How do you get a small protein to settle on a surface where a few nonpolar side chains lie among many arginines and a scattering of acids? Every polar group that gets covered gives up water and needs something in return. That is the problem posed by our target, a bacterial ribbon-helix-helix protein of the CopG family.

Here is the target: MARRPTGRPSKGPRAVVLPRVLLADDRALKALAAARGWYVSETAAKLINVGLQHAAELPDDLPRRVAATESTDFTARIPLSDNTLLRSIASERDRSISLVAGALVKLGLRHRNELLGQIPAQYDHLEQRLTKAS

And here is the starting minibinder, 92 residues long: QPEDEISDNPDDLIRLMESIARFYQDYAVEGADPDDDDGDVPPPRQIRLTIDQYVFLYHYARREGPEYLGAFLYYLENYESPEDIREVFRRL

Predicted complex (target, then binder):
Amino acid sequence: MARRPTGRPSKGPRAVVLPRVLLADDRALKALAAARGWYVSETAAKLINVGLQHAAELPDDLPRRVAATESTDFTARIPLSDNTLLRSIASERDRSISLVAGALVKLGLRHRNELLGQIPAQYDHLEQRLTKAS
Amino acid sequence: QPEDEISDNPDDLIRLMESIARFYQDYAVEGADPDDDDGDVPPPRQIRLTIDQYVFLYHYARREGPEYLGAFLYYLENYESPEDIREVFRRL
């Protein structure tokens, strides 16, 4: 049987998580993804990585559950090392993986200036205009 | 909307378990990329389940085989705290 002719690369050493996020955080994540030209899952993985660098800032009183009507989830594929840290936090805090992942997404959004990558060229003109108008 | 509530219907629980098993097989086991056409299997819908409903799903998944049991454990681990997971297993 012939191999399927897709450009899909091997997944490599990554883990799947399903961050549970508040609707406002989902909106912020999707706006960031659109502004940067990233897929949502890629954006979530980057935000979790940044959030893990600031894990000491996680609230002591993480909720045990979030209502399905006030939240949503999506997939994120994260490096195995990030997954190990994420699961350690979930175990220590006695919280679900999806809830901790969602908290890390929120924390990453707070520190989004640390994301690697470049502003898409279509926004270069906007930055110049804002500098002049000040 | 109202479909985000707990289901008491066994057929709905079985359909949920089968969607979990399909997602687990395609995404976690086969390494499908959810952002790729080949990996475009949606994540299972999270429905708030009682401990008794989890016990039902456990026995269903165990009867269906190791792939279903693995998928059940994946779902439980993702959506429930370690304390609630322990309570599910205490009730078995």

All the structures and binding effects you will meet come from computation, not experiment. Each trial mutates the best design so far, which I call the working design, and is judged against it.

We begin with Y79R, and predicted binding is much weaker. The binder's Tyr79, in helix 3, rests against the target's Leu18 and Ser98 and hydrogen bonds to its Asp73. Arginine could in principle pair with that aspartate, but the variant cannot be placed reliably. A flexible cation is probably a poor substitute for a ring beside leucine.

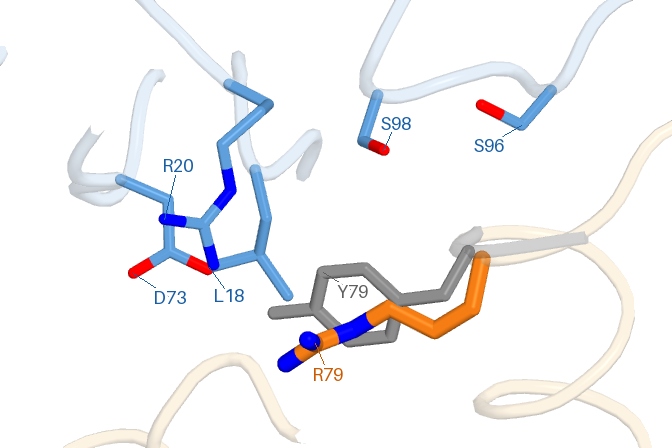
Y79R laid onto the earlier pose, with the old side chain gray, the new one orange, and target residues including Leu18, Asp73 and Ser98 blue. Only one of the repeated predictions is pictured each time, with dashes for its possible hydrogen bonds; the text follows the consensus of the predictions, so the two can differ.

Trial 2, E83S, is expected to enhance affinity greatly. In helix 4, the binder's Glu83 makes a backbone hydrogen bond to the target's Asp94, but also brings like charges together. Serine keeps that bond and adds one from its side chain, so repulsion plausibly gives way to attraction. Elsewhere, the binder's Asp33 gains a salt bridge to the target's Arg8. We carry E83S forward.

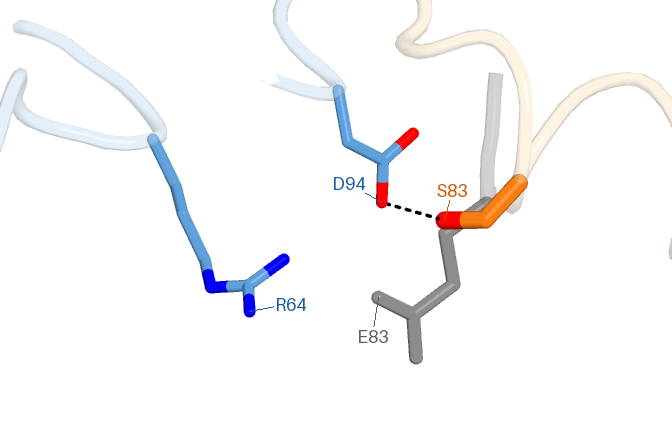
E83S beside the target's Arg64 and Asp94.

Trial 3 combines G31S and E77D, giving a far poorer predicted binder. Binder loop position 31 only grazes the target's Arg77 either way, and the shorter acid in helix 3 still pairs with the target's Arg87. Other contacts rearrange, with the binder's Asp35 losing its hydrogen bond to the target's Ser41, but neither mutation can be singled out.

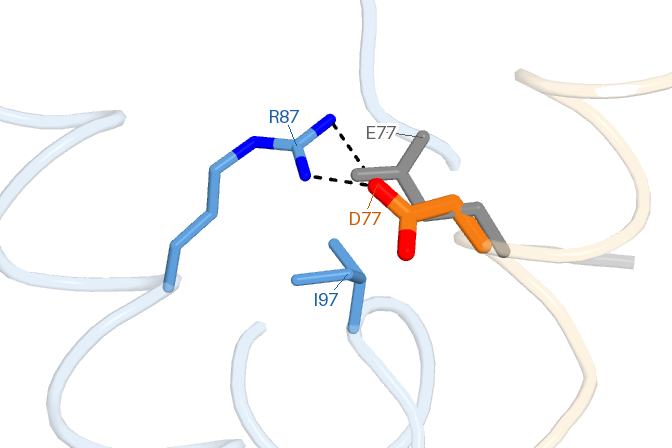
E77D with the target's Arg87 and Ile97.

With N78Q, in trial 4, predicted binding is far weaker. From helix 3, the binder's Asn78 hydrogen bonds to the backbone of the target's Leu18, while its own backbone engages the target's Ser98. Glutamine carries the same amide one carbon farther out, and no dependable pose emerges. In these surroundings, the extra length may be hard to accommodate.

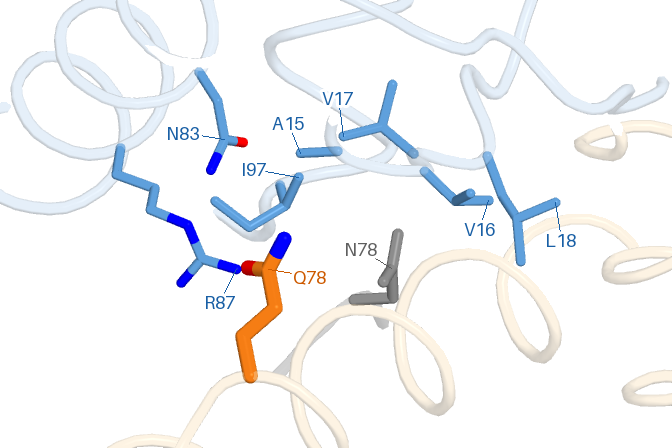
N78Q laid onto the earlier pose, near the target's Val16, Leu18 and Ile97.

Trial 5 pairs Q46A with Y58E and is expected to reduce affinity sharply. The binder's loop residue Gln46 hydrogen bonds to the target's Arg20 and Ser98, which an alanine side chain cannot do. Its Tyr58, in helix 2, has no lasting target contact, though a charge there might disturb the fold. The variant's placement is uncertain, and either change could be responsible.

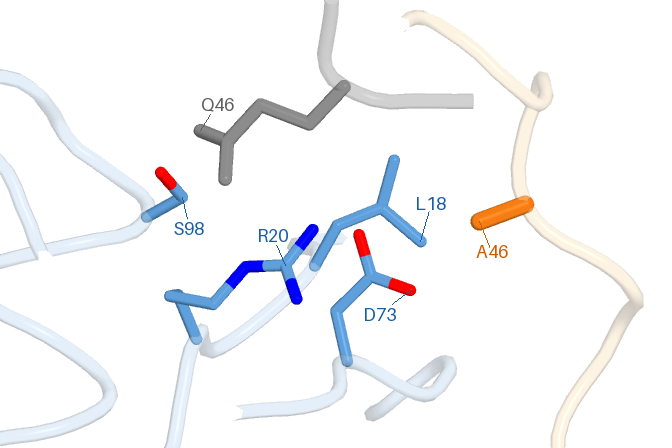
Q46A laid onto the earlier pose, near the target's Arg20 and Ser98.

Next come E77I and E80K, and the result is expected to be a much weaker binder. The binder's Glu77 and Glu80 form salt bridges with the target's Arg87 and Arg65, respectively. One charge is now erased and the other reversed, leaving no convincing complex. Presumably those arginines favor acidic partners, though we cannot divide the blame.

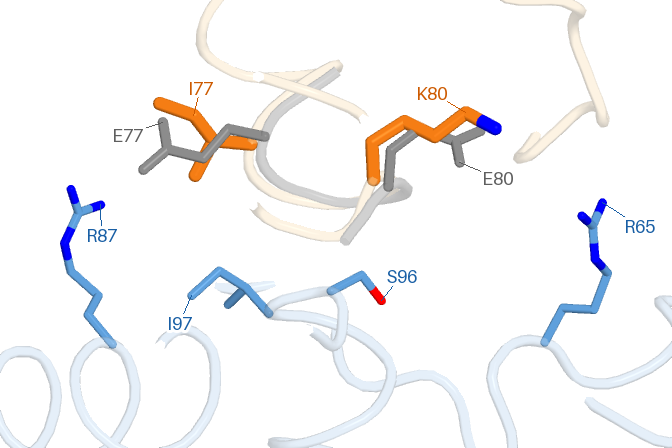
E77I and E80K with the target's Arg65 and Arg87.

Trial 7, I47F, yields a much poorer predicted binder. The binder's Ile47 lies in a loop and makes no persistent contact with the target, and with the larger aromatic side chain the pose becomes unreliable. The contacts do not tell us why.

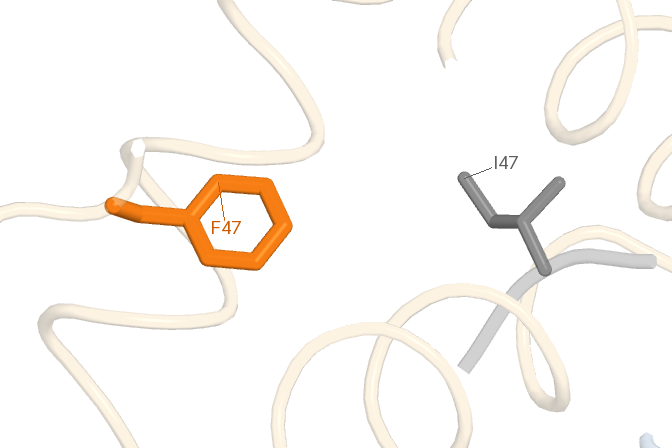
I47F laid onto the earlier pose, with no target residue close enough to draw.

In trial 8, Y79I is expected to reduce affinity greatly. Isoleucine is hydrophobic, which might suit the target's Leu18, but it has neither tyrosine's flat ring nor a hydroxyl for the target's Asp73. No clear binding mode remains, suggesting that greasiness alone is not enough here.

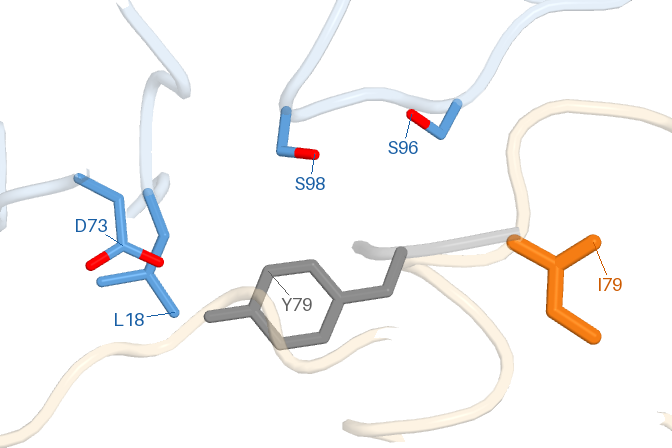
Y79I laid onto the earlier pose, facing the target's Leu18, Asp73 and Ser98.

Trial 9 makes E80D and S83N together, and predicted binding is much weaker. The first shortens the binder's reach toward the target's Arg65, and the second replaces the small hydroxyl bonded to the target's Asp94 with a bulkier amide. The complex is no longer well defined, perhaps because one or both contacts depend on side-chain length.

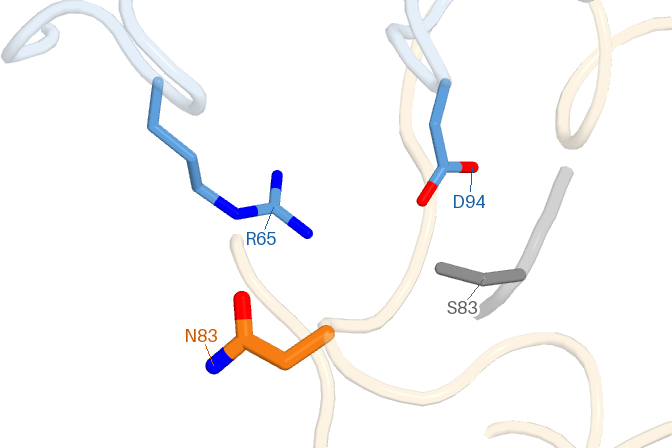
S83N laid onto the earlier pose, with the target's Arg65 and Asp94.

P34D with Y74F, our tenth trial, makes a far poorer predicted binder. The binder's Pro34 lies against the target's Thr75 and Arg77, and its Tyr74, in helix 3, against the target's Leu18. The variant finds no trustworthy position. Losing proline could loosen the loop, but we cannot separate that from losing the hydroxyl.

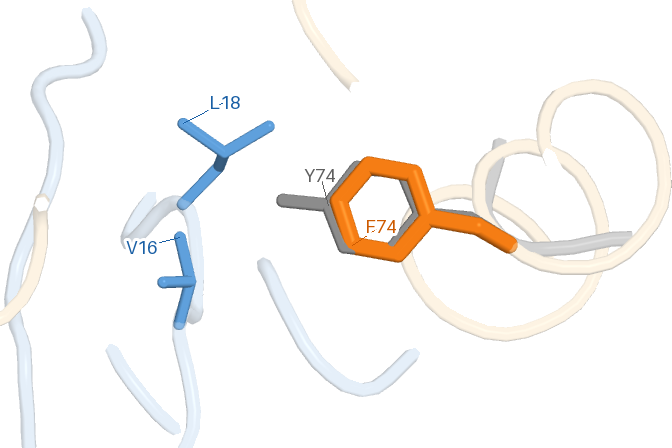
Y74F laid onto the earlier pose, beside the target's Val16 and Leu18.

Trial 11 brings D33Y and Y79L, and again predicted binding is far weaker. The binder gives up both the loop charge that pairs with the target's Arg8 and the hydroxyl that reaches the target's Asp73, and its docking is left in doubt. That fits a preference for tyrosine at binder position 79, although D33Y may contribute.

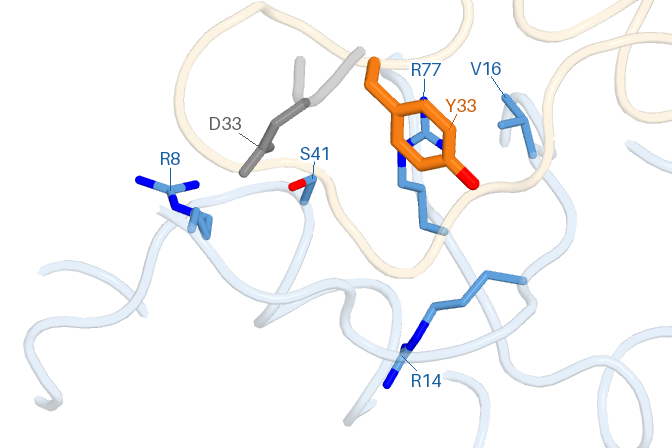
D33Y laid onto the earlier pose, near the target's Arg8, Ser41 and Arg77.

Trial 12 is F23Y, which is expected to reduce affinity substantially. In helix 1, the binder's Phe23 leans on the target's Leu18. Tyrosine instead hydrogen bonds to the target's Thr75, the pose shifts, and the binder's Pro44 also leaves that leucine. Notice that a new hydrogen bond apparently need not repay the packing it displaces.

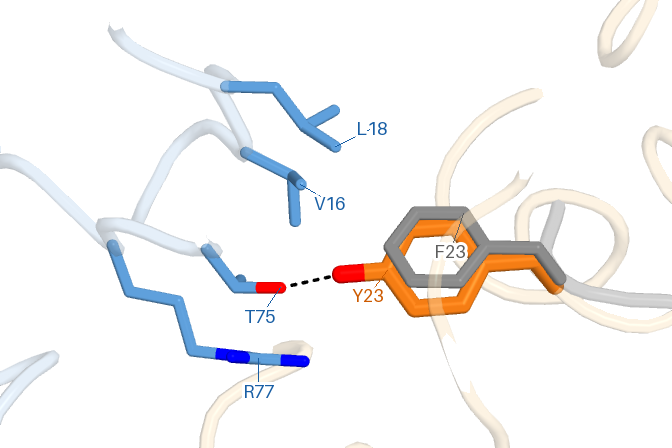
F23Y among the target's Val16, Leu18, Thr75 and Arg77.

With E77M and S81Q, trial 13 is expected to be a much weaker binder. The binder's Gln81 keeps serine's loop contacts with the target's Asp94 and Arg95 and adds a hydrogen bond to its Arg64. The binder's Met77, however, only brushes the target's Arg87. That lost salt bridge is a likely cost, though it is not tested alone.

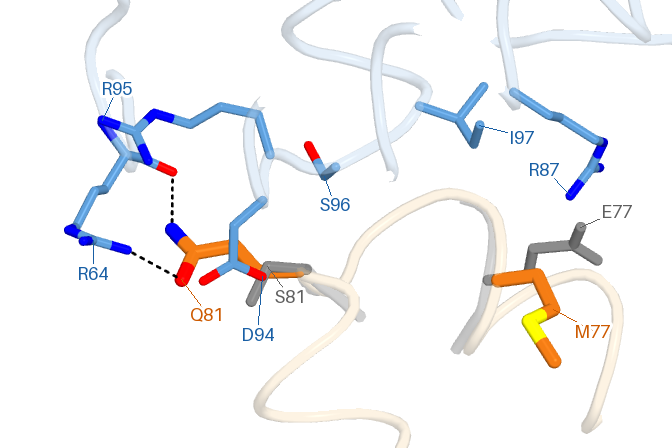
S81Q and E77M with the target's Arg64, Arg87, Asp94 and Arg95.

Trial 14 alters the binder's amino terminus with Q1H and D4Y, and predicted binding is much weaker. The binder's Gln1 has no regular partner, while its Asp4 touches the target's Ala68. The variant cannot be positioned with confidence, which so modest a contact hardly explains.

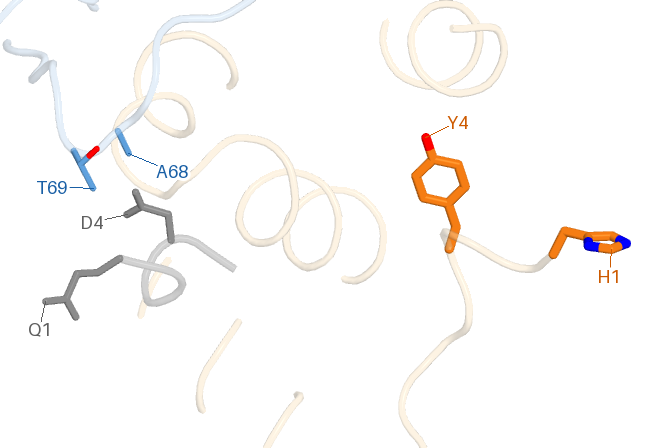
D4Y and Q1H laid onto the earlier pose, near the target's Ala68 and Thr69.

In trial 15, D35M produces a far poorer predicted binder. The binder's loop residue Asp35 sits against the target's Tyr39 and hydrogen bonds to its Ser41. With methionine there is no settled pose, and I would infer that this spot prefers a short polar group.

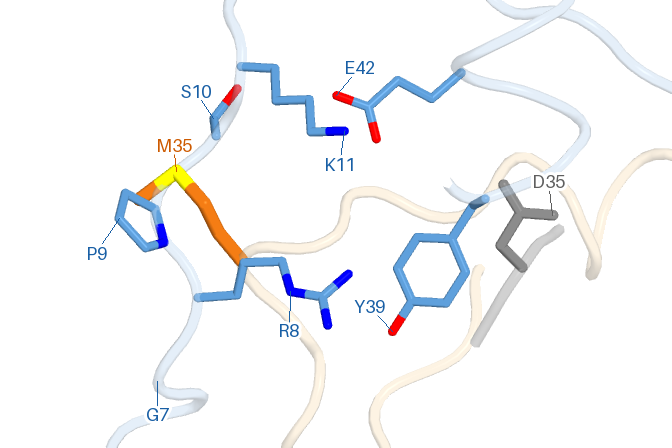
D35M laid onto the earlier pose, near the target's Arg8, Lys11 and Tyr39.

Trial 16 joins Y74F and N78Q, and predicted binding is stronger. The binder's Phe74 now touches the target's Val16 as well as Leu18. Its Gln78 retains the hydrogen bonds to the target's Leu18 and Ser98, moves its packing from that leucine to the target's Ile97, and adds a backbone bond there. N78Q alone fared badly in this same working design, so removing the nearby hydroxyl seems to let glutamine fit. Both mutations are carried forward.

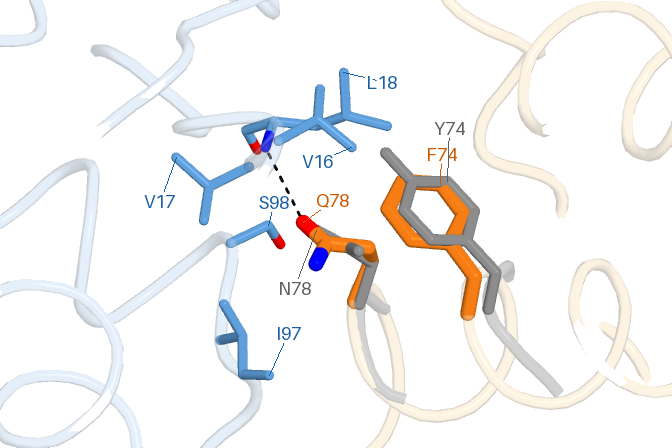
N78Q and Y74F with the target's Val16, Leu18, Ile97 and Ser98.

Trial 17, D26Y with L57I, is expected to enhance affinity. These binder positions, in helices 1 and 2, have no consistent target contact before or after. The binder's Gln78 gains a backbone hydrogen bond to the target's Ser96, while its Asp35 loses a bond to the target's Ser41. The contacts give no clear explanation, and the effect may be indirect. Both mutations join the working design.

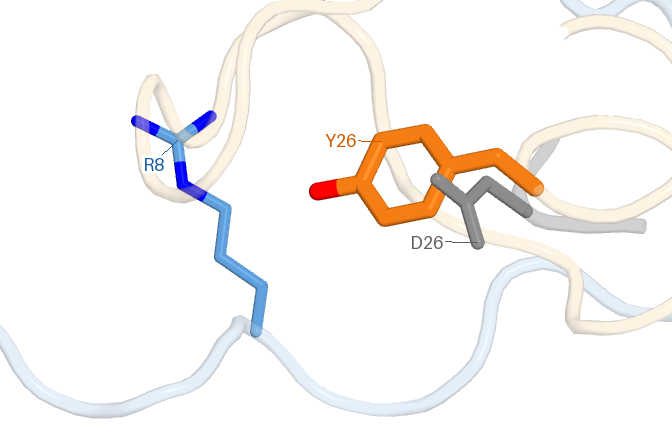
D26Y with the target's Arg8.

Trial 18 returns to I47F, and this time we get a better predicted binder. Neither side chain engages the target steadily, so contacts do not account for it. Since trial 7 the binder has changed at positions 26, 57, 74 and 78, and perhaps it now accommodates the ring. We keep the mutation.

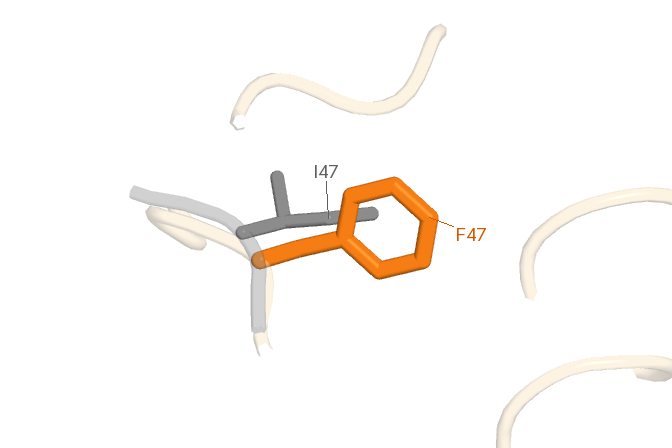
I47F, with no target residue near enough to be drawn.

In trial 19, G31Y is expected to reduce affinity. The backbone of the binder's Gly31 now hydrogen bonds to the target's Arg77, and tyrosine loses that contact. The pose shifts, and the binder's Asp33 parts from the target's Arg8. This loop may need glycine's small size or flexibility, which would also fit the trial containing G31S.

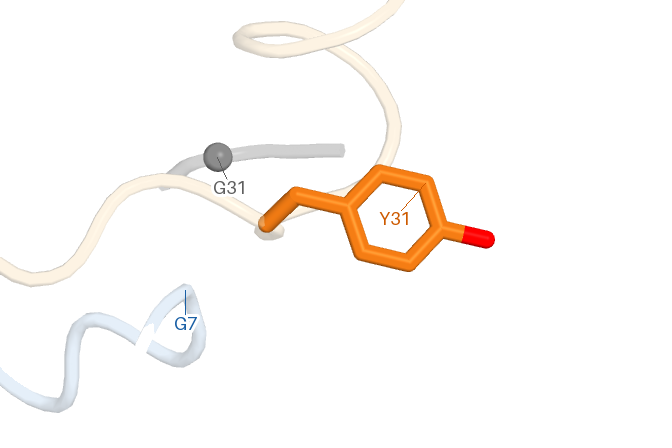
G31Y near the target's Gly7, with the old binder laid onto the new pose.

The best design overall is therefore that of trial 18, carrying D26Y, I47F, L57I, Y74F, N78Q and E83S. It is expected to be a much stronger binder than the start, and its interface is modelled with confidence.

Here is its sequence: QPEDEISDNPDDLIRLMESIARFYQYYAVEGADPDDDDGDVPPPRQFRLTIDQYVFIYHYARREGPEYLGAFLFYLEQYESPSDIREVFRRL

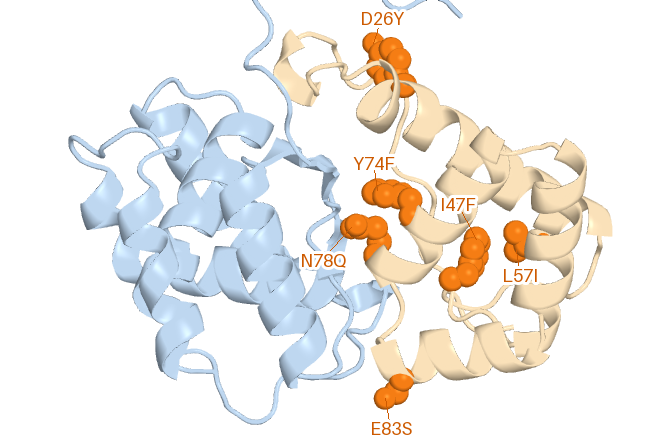
The final complex, with the target pale blue, the binder pale orange, and side chains that differ from the start as orange spheres.

So what does this target want? Over its Val16 and Leu18, the predictions favor nonpolar rings, the binder's Phe23 and Phe74, the latter paired with glutamine at binder position 78 to bond with the target's backbone. At binder position 79 they favor tyrosine, which both packs and reaches the target's Asp73. Around that center, they favor the binder's Asp33, Glu77 and Glu80 facing the target's Arg8, Arg87 and Arg65, and its Gln46 facing the target's Arg20, although that evidence comes from paired mutations. Beside the target's Asp94, they favor a small, neutral serine at binder position 83.

The predictions argue against setting an acid next to that aspartate, stripping acids from the arginines, trading ring packing for a hydroxyl at binder position 23, or putting bulk in place of the binder's Gly31 or Asp35. And they favor the binder's Phe47 and Gln78 only in certain company, so judge each mutation in the design that will carry it.